# Side-chain swaps in a minibinder against an HdeA/HdeB family protein

An arginine, long and positively charged, stands beside an isoleucine on the largely helical surface examined here. The target was an HdeA/HdeB family protein, or possibly one domain of it, from an unclassified Hyphomicrobiales bacterium, and the binder was an 80-residue helical miniprotein. All structures and binding outcomes were in silico predictions, not measurements.

Target sequence: MRPAMLIATIGALSFAPISATRAADCDTLLHLHGYLTVATVRCGFTEAPNIIDAASTCRSQVGKAWATKTATDGIRFAQGEMVAKGGISPWCSFVRGQYPSLVSGKAR

Starting binder: QTAEEIVEEWAEVIIENPDVAEELAYFLIADLMQKMGATKEQLIENLNYLKEIAAKVEDEDKREKVIKGAEKGIEMLRSQ

Structure prediction before any mutation:
Amino acid sequence: MRPAMLIATIGALSFAPISATRAADCDTLLHLHGYLTVATVRCGFTEAPNIIDAASTCRSQVGKAWATKTATDGIRFAQGEMVAKGGISPWCSFVRGQYPSLVSGKAR
Amino acid sequence: QTAEEIVEEWAEVIIENPDVAEELAYFLIADLMQKMGATKEQLIENLNYLKEIAAKVEDEDKREKVIKGAEKGIEMLRSQ
Repeated sequence: MRPAMLIATIGALSFAPISATRAADCDTLLHLHGYLTVATVRCGFTEAPNIIDAASTCRSQVGKAWATKTATDGIRFAQGEMVAKGGISPWCSFVRGQYPSLVSGKAR
Repeated sequence: QTAEEIVEEWAEVIIENPDVAEELAYFLIADLMQKMGATKEQLIENLNYLKEIAAKVEDEDKREKVIKGAEKGIEMLRSQ
């Protein structure tokens, strides 16, 4: 599913779901990795190793500049979401509830 | 891999992207936490090392921005 933006359904390129490390998937994954990096730093969570490894692979595929920009967008999104949720503590609880398989450990 | 090597690798990325140095410092901090088990004091020590590396950058604008980003990371860690 992606309306990445709103673009429906024109079809998967032939990058089948199992090959989820294609460029389009890499944008989402790098953004997520940036987001979860804030959770690591501010909440004391441990990010799931498979996400870290996949982000590393994506950096190799899309290039350092694009990967940096996209992951920075994820960091900024997390920072804005933290403000919107009322600060670190409520945000960390929110992240744990929303992504229980992607982060581990207790919130600070 | 040593903590100094991790800092040096991220410093290269951060210096090339000084306008987002504060954000990119999150990656450095997370790497130190996950790969080295760094304590808060060790994290601050390594951000100070990033500032030492940045102090040698000839471009004044890059130098100031990277140092400021590292200082924001230190402030964040101290507030936790």

The binder's second helix formed most of the starting interface, with Tyr26 against the target's Val38, Val41, Arg42 and Ile75. Every swap was made in the binder, and each candidate was compared with the parent sequence, the best design up to that point.

## Aspartate in place of Val20

Val20, in the second helix, rested against the target's Thr72. Aspartate in its place was predicted to improve binding, and this candidate became the parent sequence. Asp20 kept that contact and added a salt bridge to the target's Arg76, the likely source of the gain.

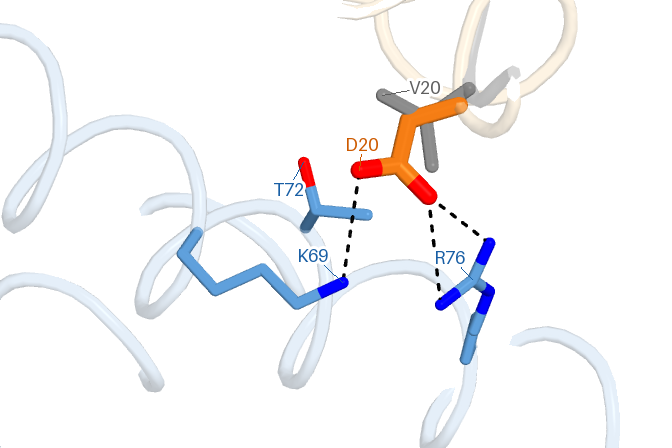
Aspartate in place of Val20 near the target's Lys69, Thr72 and Arg76, with the old side chain gray, the new one orange and target residues blue. Throughout, dashed lines are the polar contacts of just the one model drawn; some don't hold up in repeat predictions, and the text doesn't count them.

## Phenylalanine in place of Ala30, threonine in place of Met33, isoleucine in place of Gln80

Ala30 touched the target's Thr40, Met33 touched Thr40 and Val41, and the C-terminal Gln80 hydrogen-bonded to Arg42. The calculation strongly disfavored the combined swaps. Phe30 reached the target's His33, Thr37, Thr40 and Ile52, but Thr33 made no lasting contact, Ile80 shifted to Arg108, and the binder's Leu24 left Thr68. These losses may have outweighed the ring's added packing.

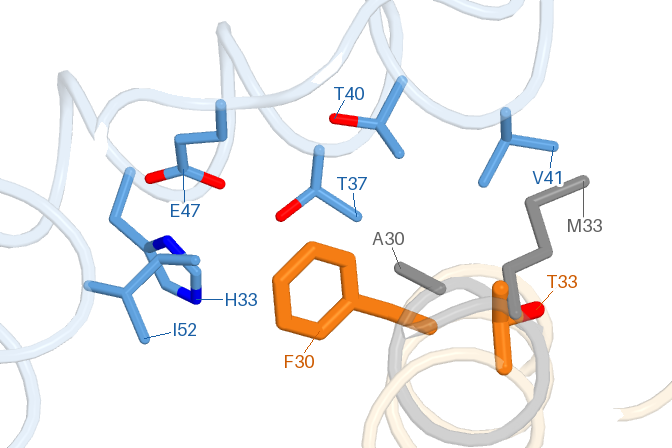
Phenylalanine in place of Ala30 and threonine in place of Met33, with the target's His33, Thr37, Thr40, Val41 and Ile52.

## Glutamate in place of Phe27

Midway along the second helix, Phe27 covered the target's Gly34, Thr37, Ala71 and Ile75. Glutamate here was predicted to impair binding. It retained Ile75, hydrogen-bonded to the target's His33 and formed a salt bridge with Arg59, but these bonds apparently did not repay the loss of cover over a mostly nonpolar patch.

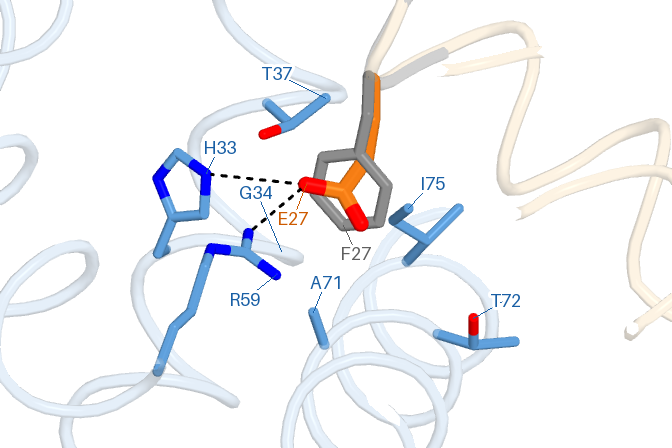
Glutamate in place of Phe27, with the target's His33, Thr37, Arg59, Ala71 and Ile75.

## Tyrosine in place of Met33

Met33, late in the second helix, lay against the target's Thr40 and Val41. The tyrosine candidate was disfavored by the calculation. Tyr33 reached only Thr40, suggesting that a rigid ring followed this surface less well than flexible methionine.

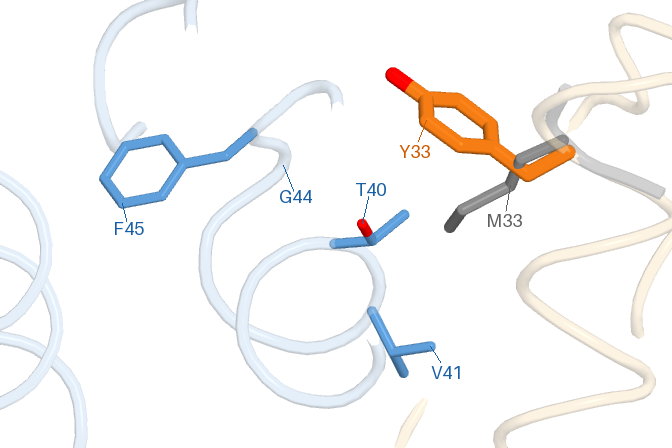
Tyrosine in place of Met33, with the target's Thr40 and Val41.

## Glutamate in place of Val13, leucine in place of Phe27

Val13, in the first helix, only grazed the target's Lys64 and Thr68, while Phe27 occupied the patch around Ala71. Together the swaps were predicted to improve binding, and both were carried forward. Glu13 settled against Lys64 and Thr68 and hydrogen-bonded to the latter. Leu27 kept Thr37, Ala71 and Ile75 but not Gly34, and the binder's Met33 lost Val41. The new hydrogen bond plausibly helped, although neither swap was tested alone.

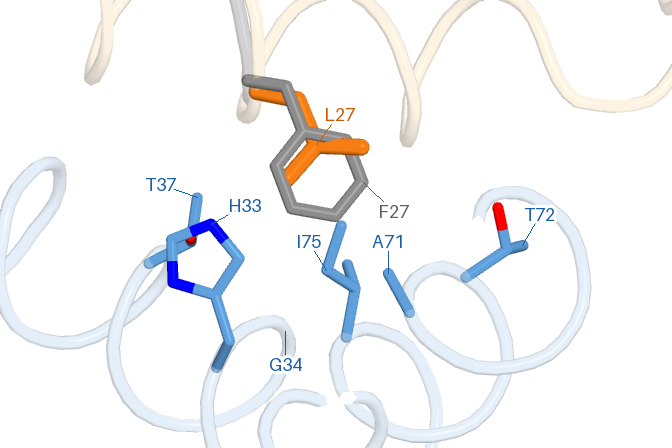
Leucine in place of Phe27, with the target's Gly34, Thr37, Ala71 and Ile75.

## Glutamine in place of Glu23, glutamate in place of Leu27, glycine in place of Gln80

Glu23, in the second helix, touched the target's Thr72 and Ile75 and formed a salt bridge with Arg76. Leu27 covered the nonpolar patch, and Gln80 bonded to Arg42 and touched Arg108. This candidate was heavily disfavored, and no reliable binding arrangement emerged. Removing a charge pair, putting charge on the patch and deleting the terminal side chain could each have contributed.

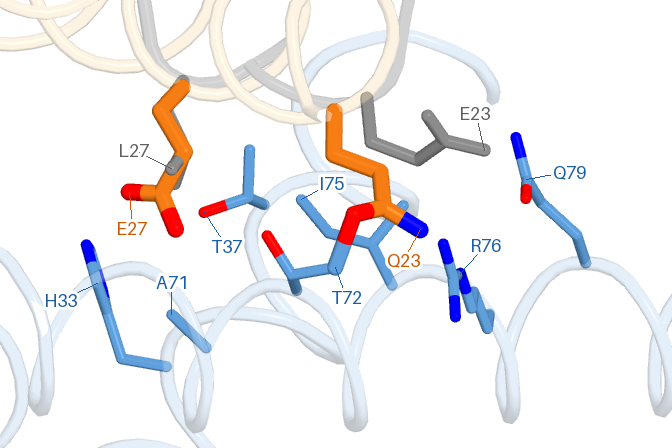
Glutamine in place of Glu23 and glutamate in place of Leu27, with the target's Thr37, Ala71, Ile75 and Arg76.

## Threonine in place of Lys62, lysine in place of Arg78

Lys62 and Arg78, both in the fourth helix, had no persistent contact with the target. Predicted binding was essentially unchanged, and the parent sequence was kept. The new residues also stayed clear of the target, which probably explained the result, although the binder's Met33 picked up Thr40 and Val41.

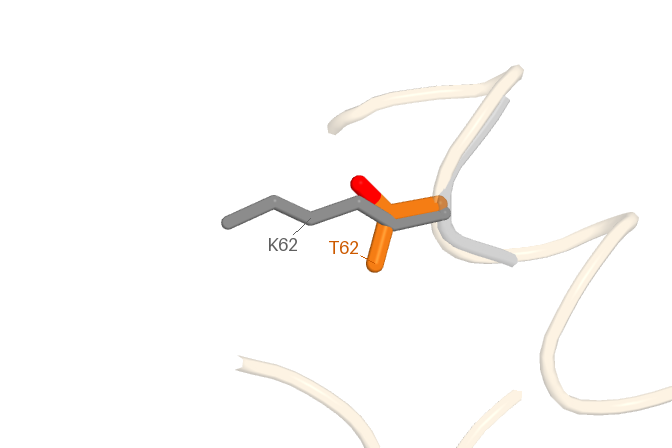
Threonine in place of Lys62, with no target residue close enough to be drawn.

## Glutamate in place of Asp20, valine in place of Leu27, arginine in place of Ala30

Asp20 paired with the target's Arg76, Leu27 sat on the nonpolar patch, and Ala30 brushed Thr37, Thr40 and Val41. The swaps were predicted to impair binding severely, leaving the binder's placement uncertain. Valine may have been too short for the patch, or arginine too bulky at position 30, but their effects could not be separated.

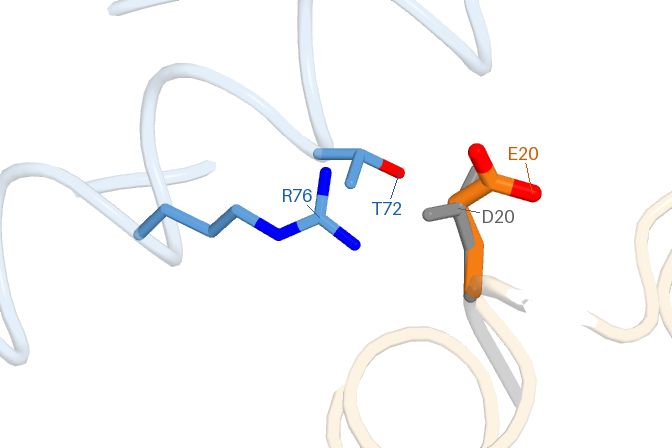
Glutamate in place of Asp20, overlaid on the parent's pose, with the target's Thr72 and Arg76.

## Glutamate in place of Asp20, phenylalanine in place of Leu27

Asp20 contacted the target's Thr72 and Arg76, and Leu27 contacted Thr37, Ala71 and Ile75. The calculation rated this candidate about level with the parent sequence, which was retained. Glu20 preserved the salt bridge, and Phe27 again reached Gly34. Elsewhere, the binder's Leu24 gained Thr72 and Glu13 lost Lys64. Either acid seemed acceptable at position 20, and either large hydrophobic residue at 27.

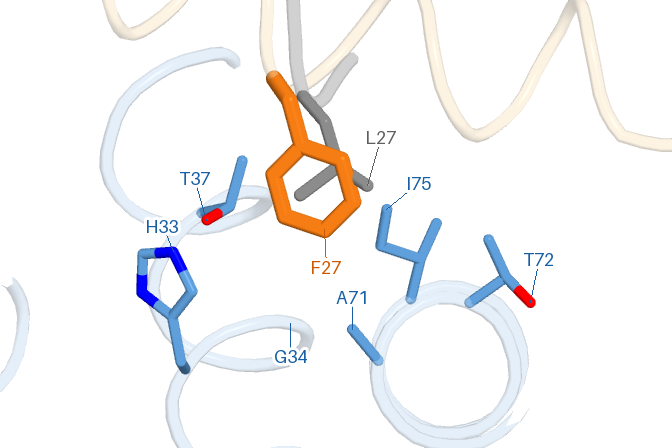
Phenylalanine in place of Leu27, with the target's Gly34, Thr37, Ala71 and Ile75.

## Lysine in place of Glu13, serine in place of Asp19, lysine in place of Gln34

Glu13 lay against the target's Lys64 and bonded to Thr68. In the second helix, Asp19 skimmed Arg76 and Gln34 touched Ile52. The calculation strongly disfavored this candidate and found no dependable pose. Each swap made the binder more positive, which probably suited a site rich in arginine and lysine poorly.

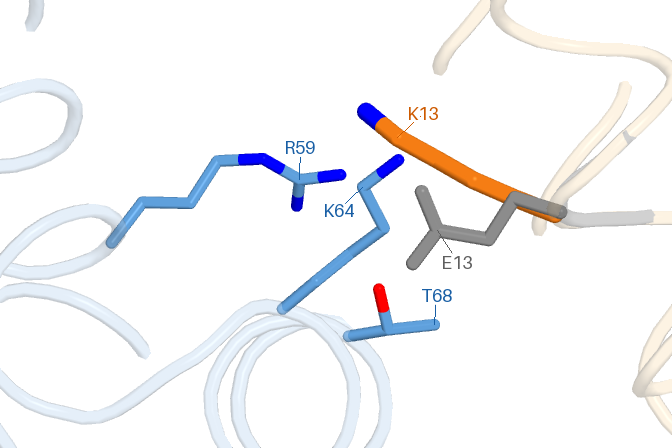
Lysine in place of Glu13, overlaid on the parent's pose, with the target's Arg59, Lys64 and Thr68.

## Arginine in place of Glu13, threonine in place of Leu27, tryptophan in place of Gln80

Glu13 and Gln80 hydrogen-bonded to the target's Thr68 and Arg42, respectively, and Leu27 packed between Thr37 and Ile75. A large impairment of binding was predicted, with no well-defined complex. Repulsion from the target's Lys64, poorer cover of the patch and loss of the glutamine amide were all possible causes.

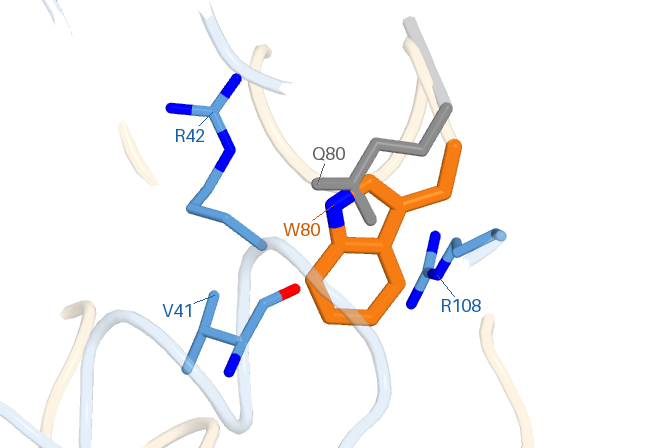
Tryptophan in place of Gln80, overlaid on the parent's pose, with the target's Val41, Arg42 and Arg108.

## Glutamine in place of Ala30, leucine in place of Met76

Ala30 made only glancing contact around the target's Thr37, whereas Met76, in the fourth helix, pressed on Val41 and Arg42. The pair was disfavored by the calculation. Gln30 packed against Thr37 and Thr40 and hydrogen-bonded to Glu47, but Leu76 lost Val41, and the binder's Gln80 lost its bond to Arg42. The disturbance around Arg42 may have cost more than Gln30 added.

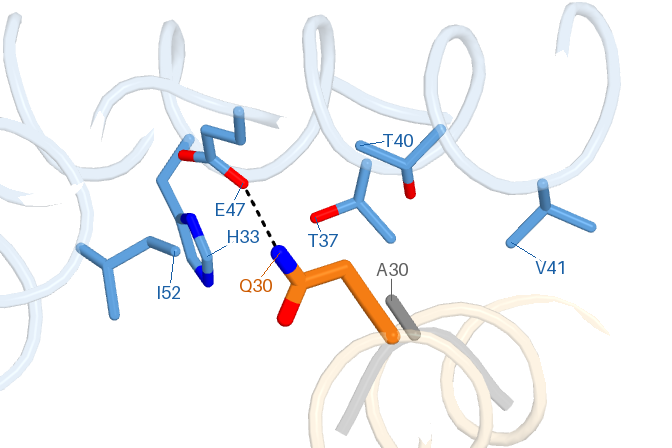
Glutamine in place of Ala30, with the target's Thr37, Thr40 and Glu47.

## Threonine in place of Leu27, lysine in place of Met76

Leu27 covered the target's Thr37, Ala71 and Ile75, and Met76 lay on Val41 and Arg42. These swaps were predicted to impair binding greatly, and the binder could not be placed with confidence. Both made a hydrophobic contact polar, and lysine would also have brought positive charge next to Arg42.

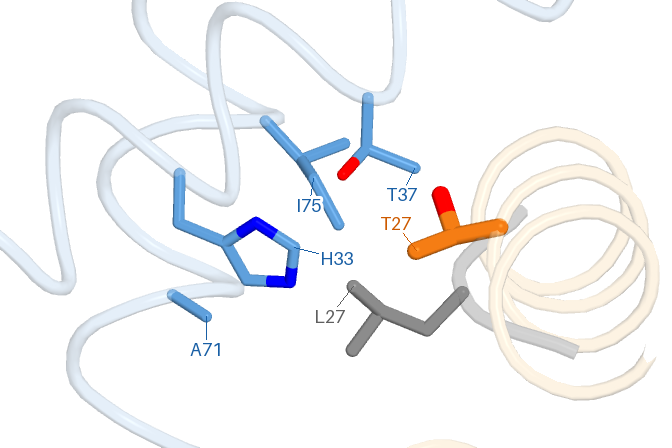
Threonine in place of Leu27, with the target's His33, Thr37, Ala71 and Ile75.

## Phenylalanine in place of Met76

Met76 bridged the target's Val41 and Arg42. Phenylalanine alone was strongly disfavored. The ring kept Val41 but not Arg42, the binder's Tyr26 and Gln80 both lost their hydrogen bonds to that arginine, and Tyr26 also left Val38. Slender methionine apparently fitted this cluster in a way that a rigid ring could not.

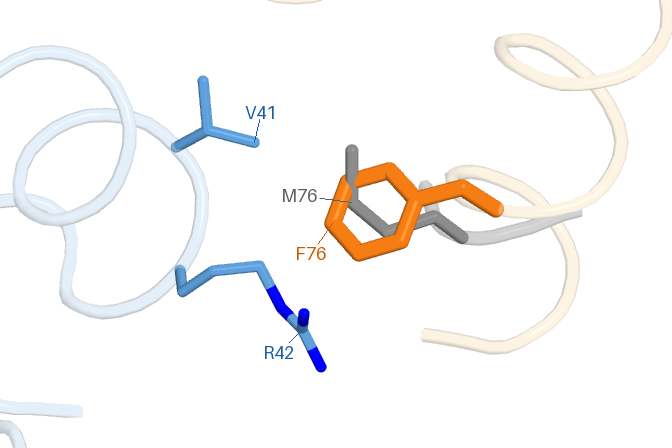
Phenylalanine in place of Met76, with the target's Val41 and Arg42.

## Tryptophan in place of Glu23, methionine in place of Gln34

Glu23 touched the target's Thr72 and Ile75 while pairing with Arg76, and Gln34 rested on Ile52. Binding was predicted to be sharply impaired, and no trustworthy pose was obtained. Tryptophan could not supply the salt bridge and may have crowded the interface, though a role for methionine was not excluded.

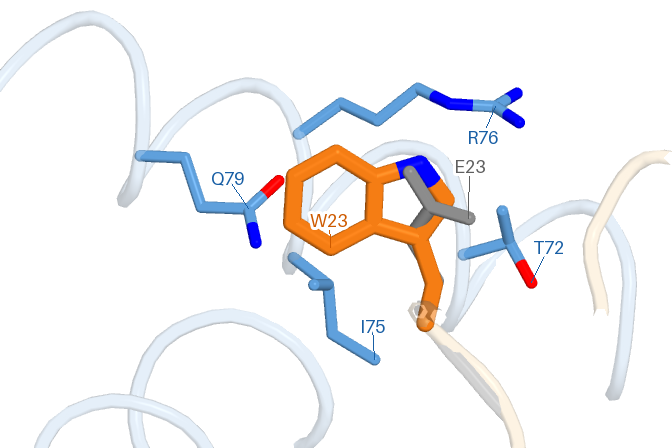
Tryptophan in place of Glu23, overlaid on the parent's pose, with the target's Thr72, Ile75, Arg76 and Gln79.

## Glutamine in place of Asn17, threonine in place of Leu24, asparagine in place of Gly73

Leu24, in the second helix, touched the target's Thr68. Asn17, in a loop, and Gly73, in the fourth helix, made no regular target contact. The calculation favored this candidate, which became the parent sequence. Thr24 hydrogen-bonded to Thr72, while Gln17 and Asn73 remained off the interface. The binder's Glu13 stopped packing against Thr68, as did Glu23 against Thr72. The new hydrogen bond was the most visible explanation, but indirect effects of the other swaps remained possible.

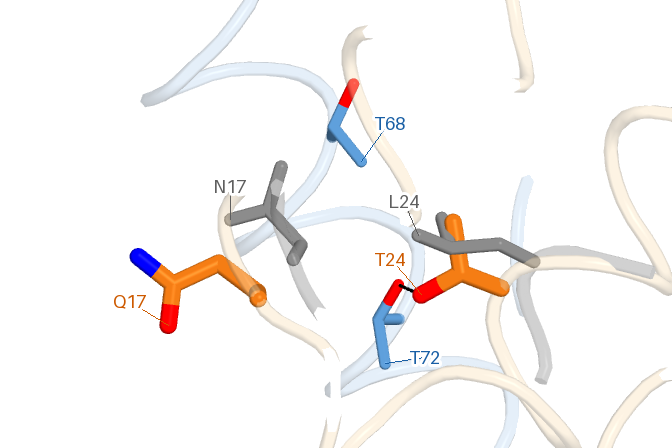
Threonine in place of Leu24 and glutamine in place of Asn17, with the target's Thr68 and Thr72.

## Leucine in place of Glu23

Glu23 lay against the target's Ile75 and formed a salt bridge with Arg76. Leucine was predicted to impair binding severely, and the complex no longer took a definite arrangement. Because this swap was made alone, it pointed to the carboxylate as important, consistent with the disfavored candidates carrying glutamine or tryptophan here.

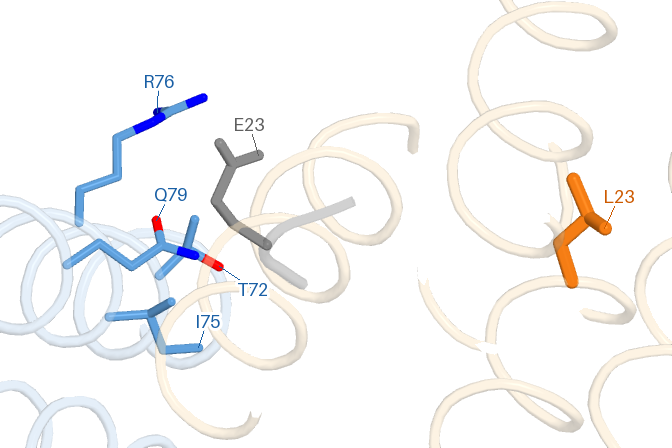
Leucine in place of Glu23, overlaid on the parent's pose, with the target's Thr72, Ile75, Arg76 and Gln79.

## The final design and the preferences of the site

The best design carried Glu13, Gln17, Asp20, Thr24, Leu27 and Asn73. Its interface was modelled with confidence, and it was predicted to bind far better than the starting binder.

Final binder: QTAEEIVEEWAEEIIEQPDDAEETAYLLIADLMQKMGATKEQLIENLNYLKEIAAKVEDEDKREKVIKGAEKNIEMLRSQ

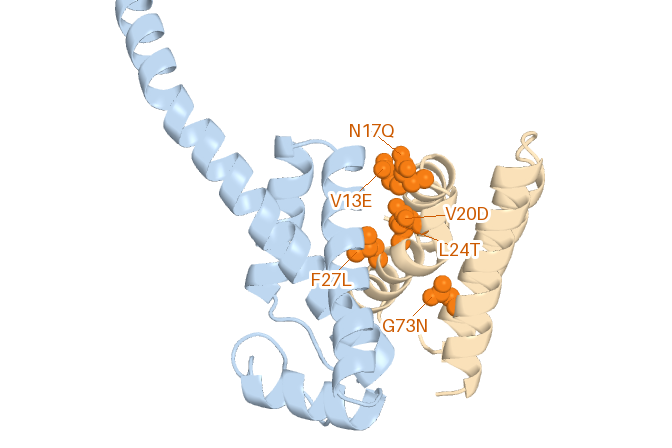
The final complex, with the target pale blue, the binder pale orange and side chains that differ from the start shown as orange spheres.

The predictions favored acidic side chains facing the target's Arg76: glutamate at binder position 23, and aspartate or glutamate at 20. They favored leucine or phenylalanine at 27, over the target's Thr37, Ala71 and Ile75. Around the target's Val41 and Arg42, they favored keeping methionine at 76 beside the hydrogen-bonding Tyr26 and Gln80, although Tyr26 itself was never varied. Glu13 and Thr24, bonding to the target's Thr68 and Thr72, belonged to favored combinations but were not tested individually.

The clearest things to avoid, on the evidence of single swaps, were loss of the acid at 23, a charge at 27, and an aromatic ring at 33 or 76. Combined swaps also argued, less firmly, against short side chains at 27, larger ones at 30, and added positive charge facing the target's Lys64 or Arg42.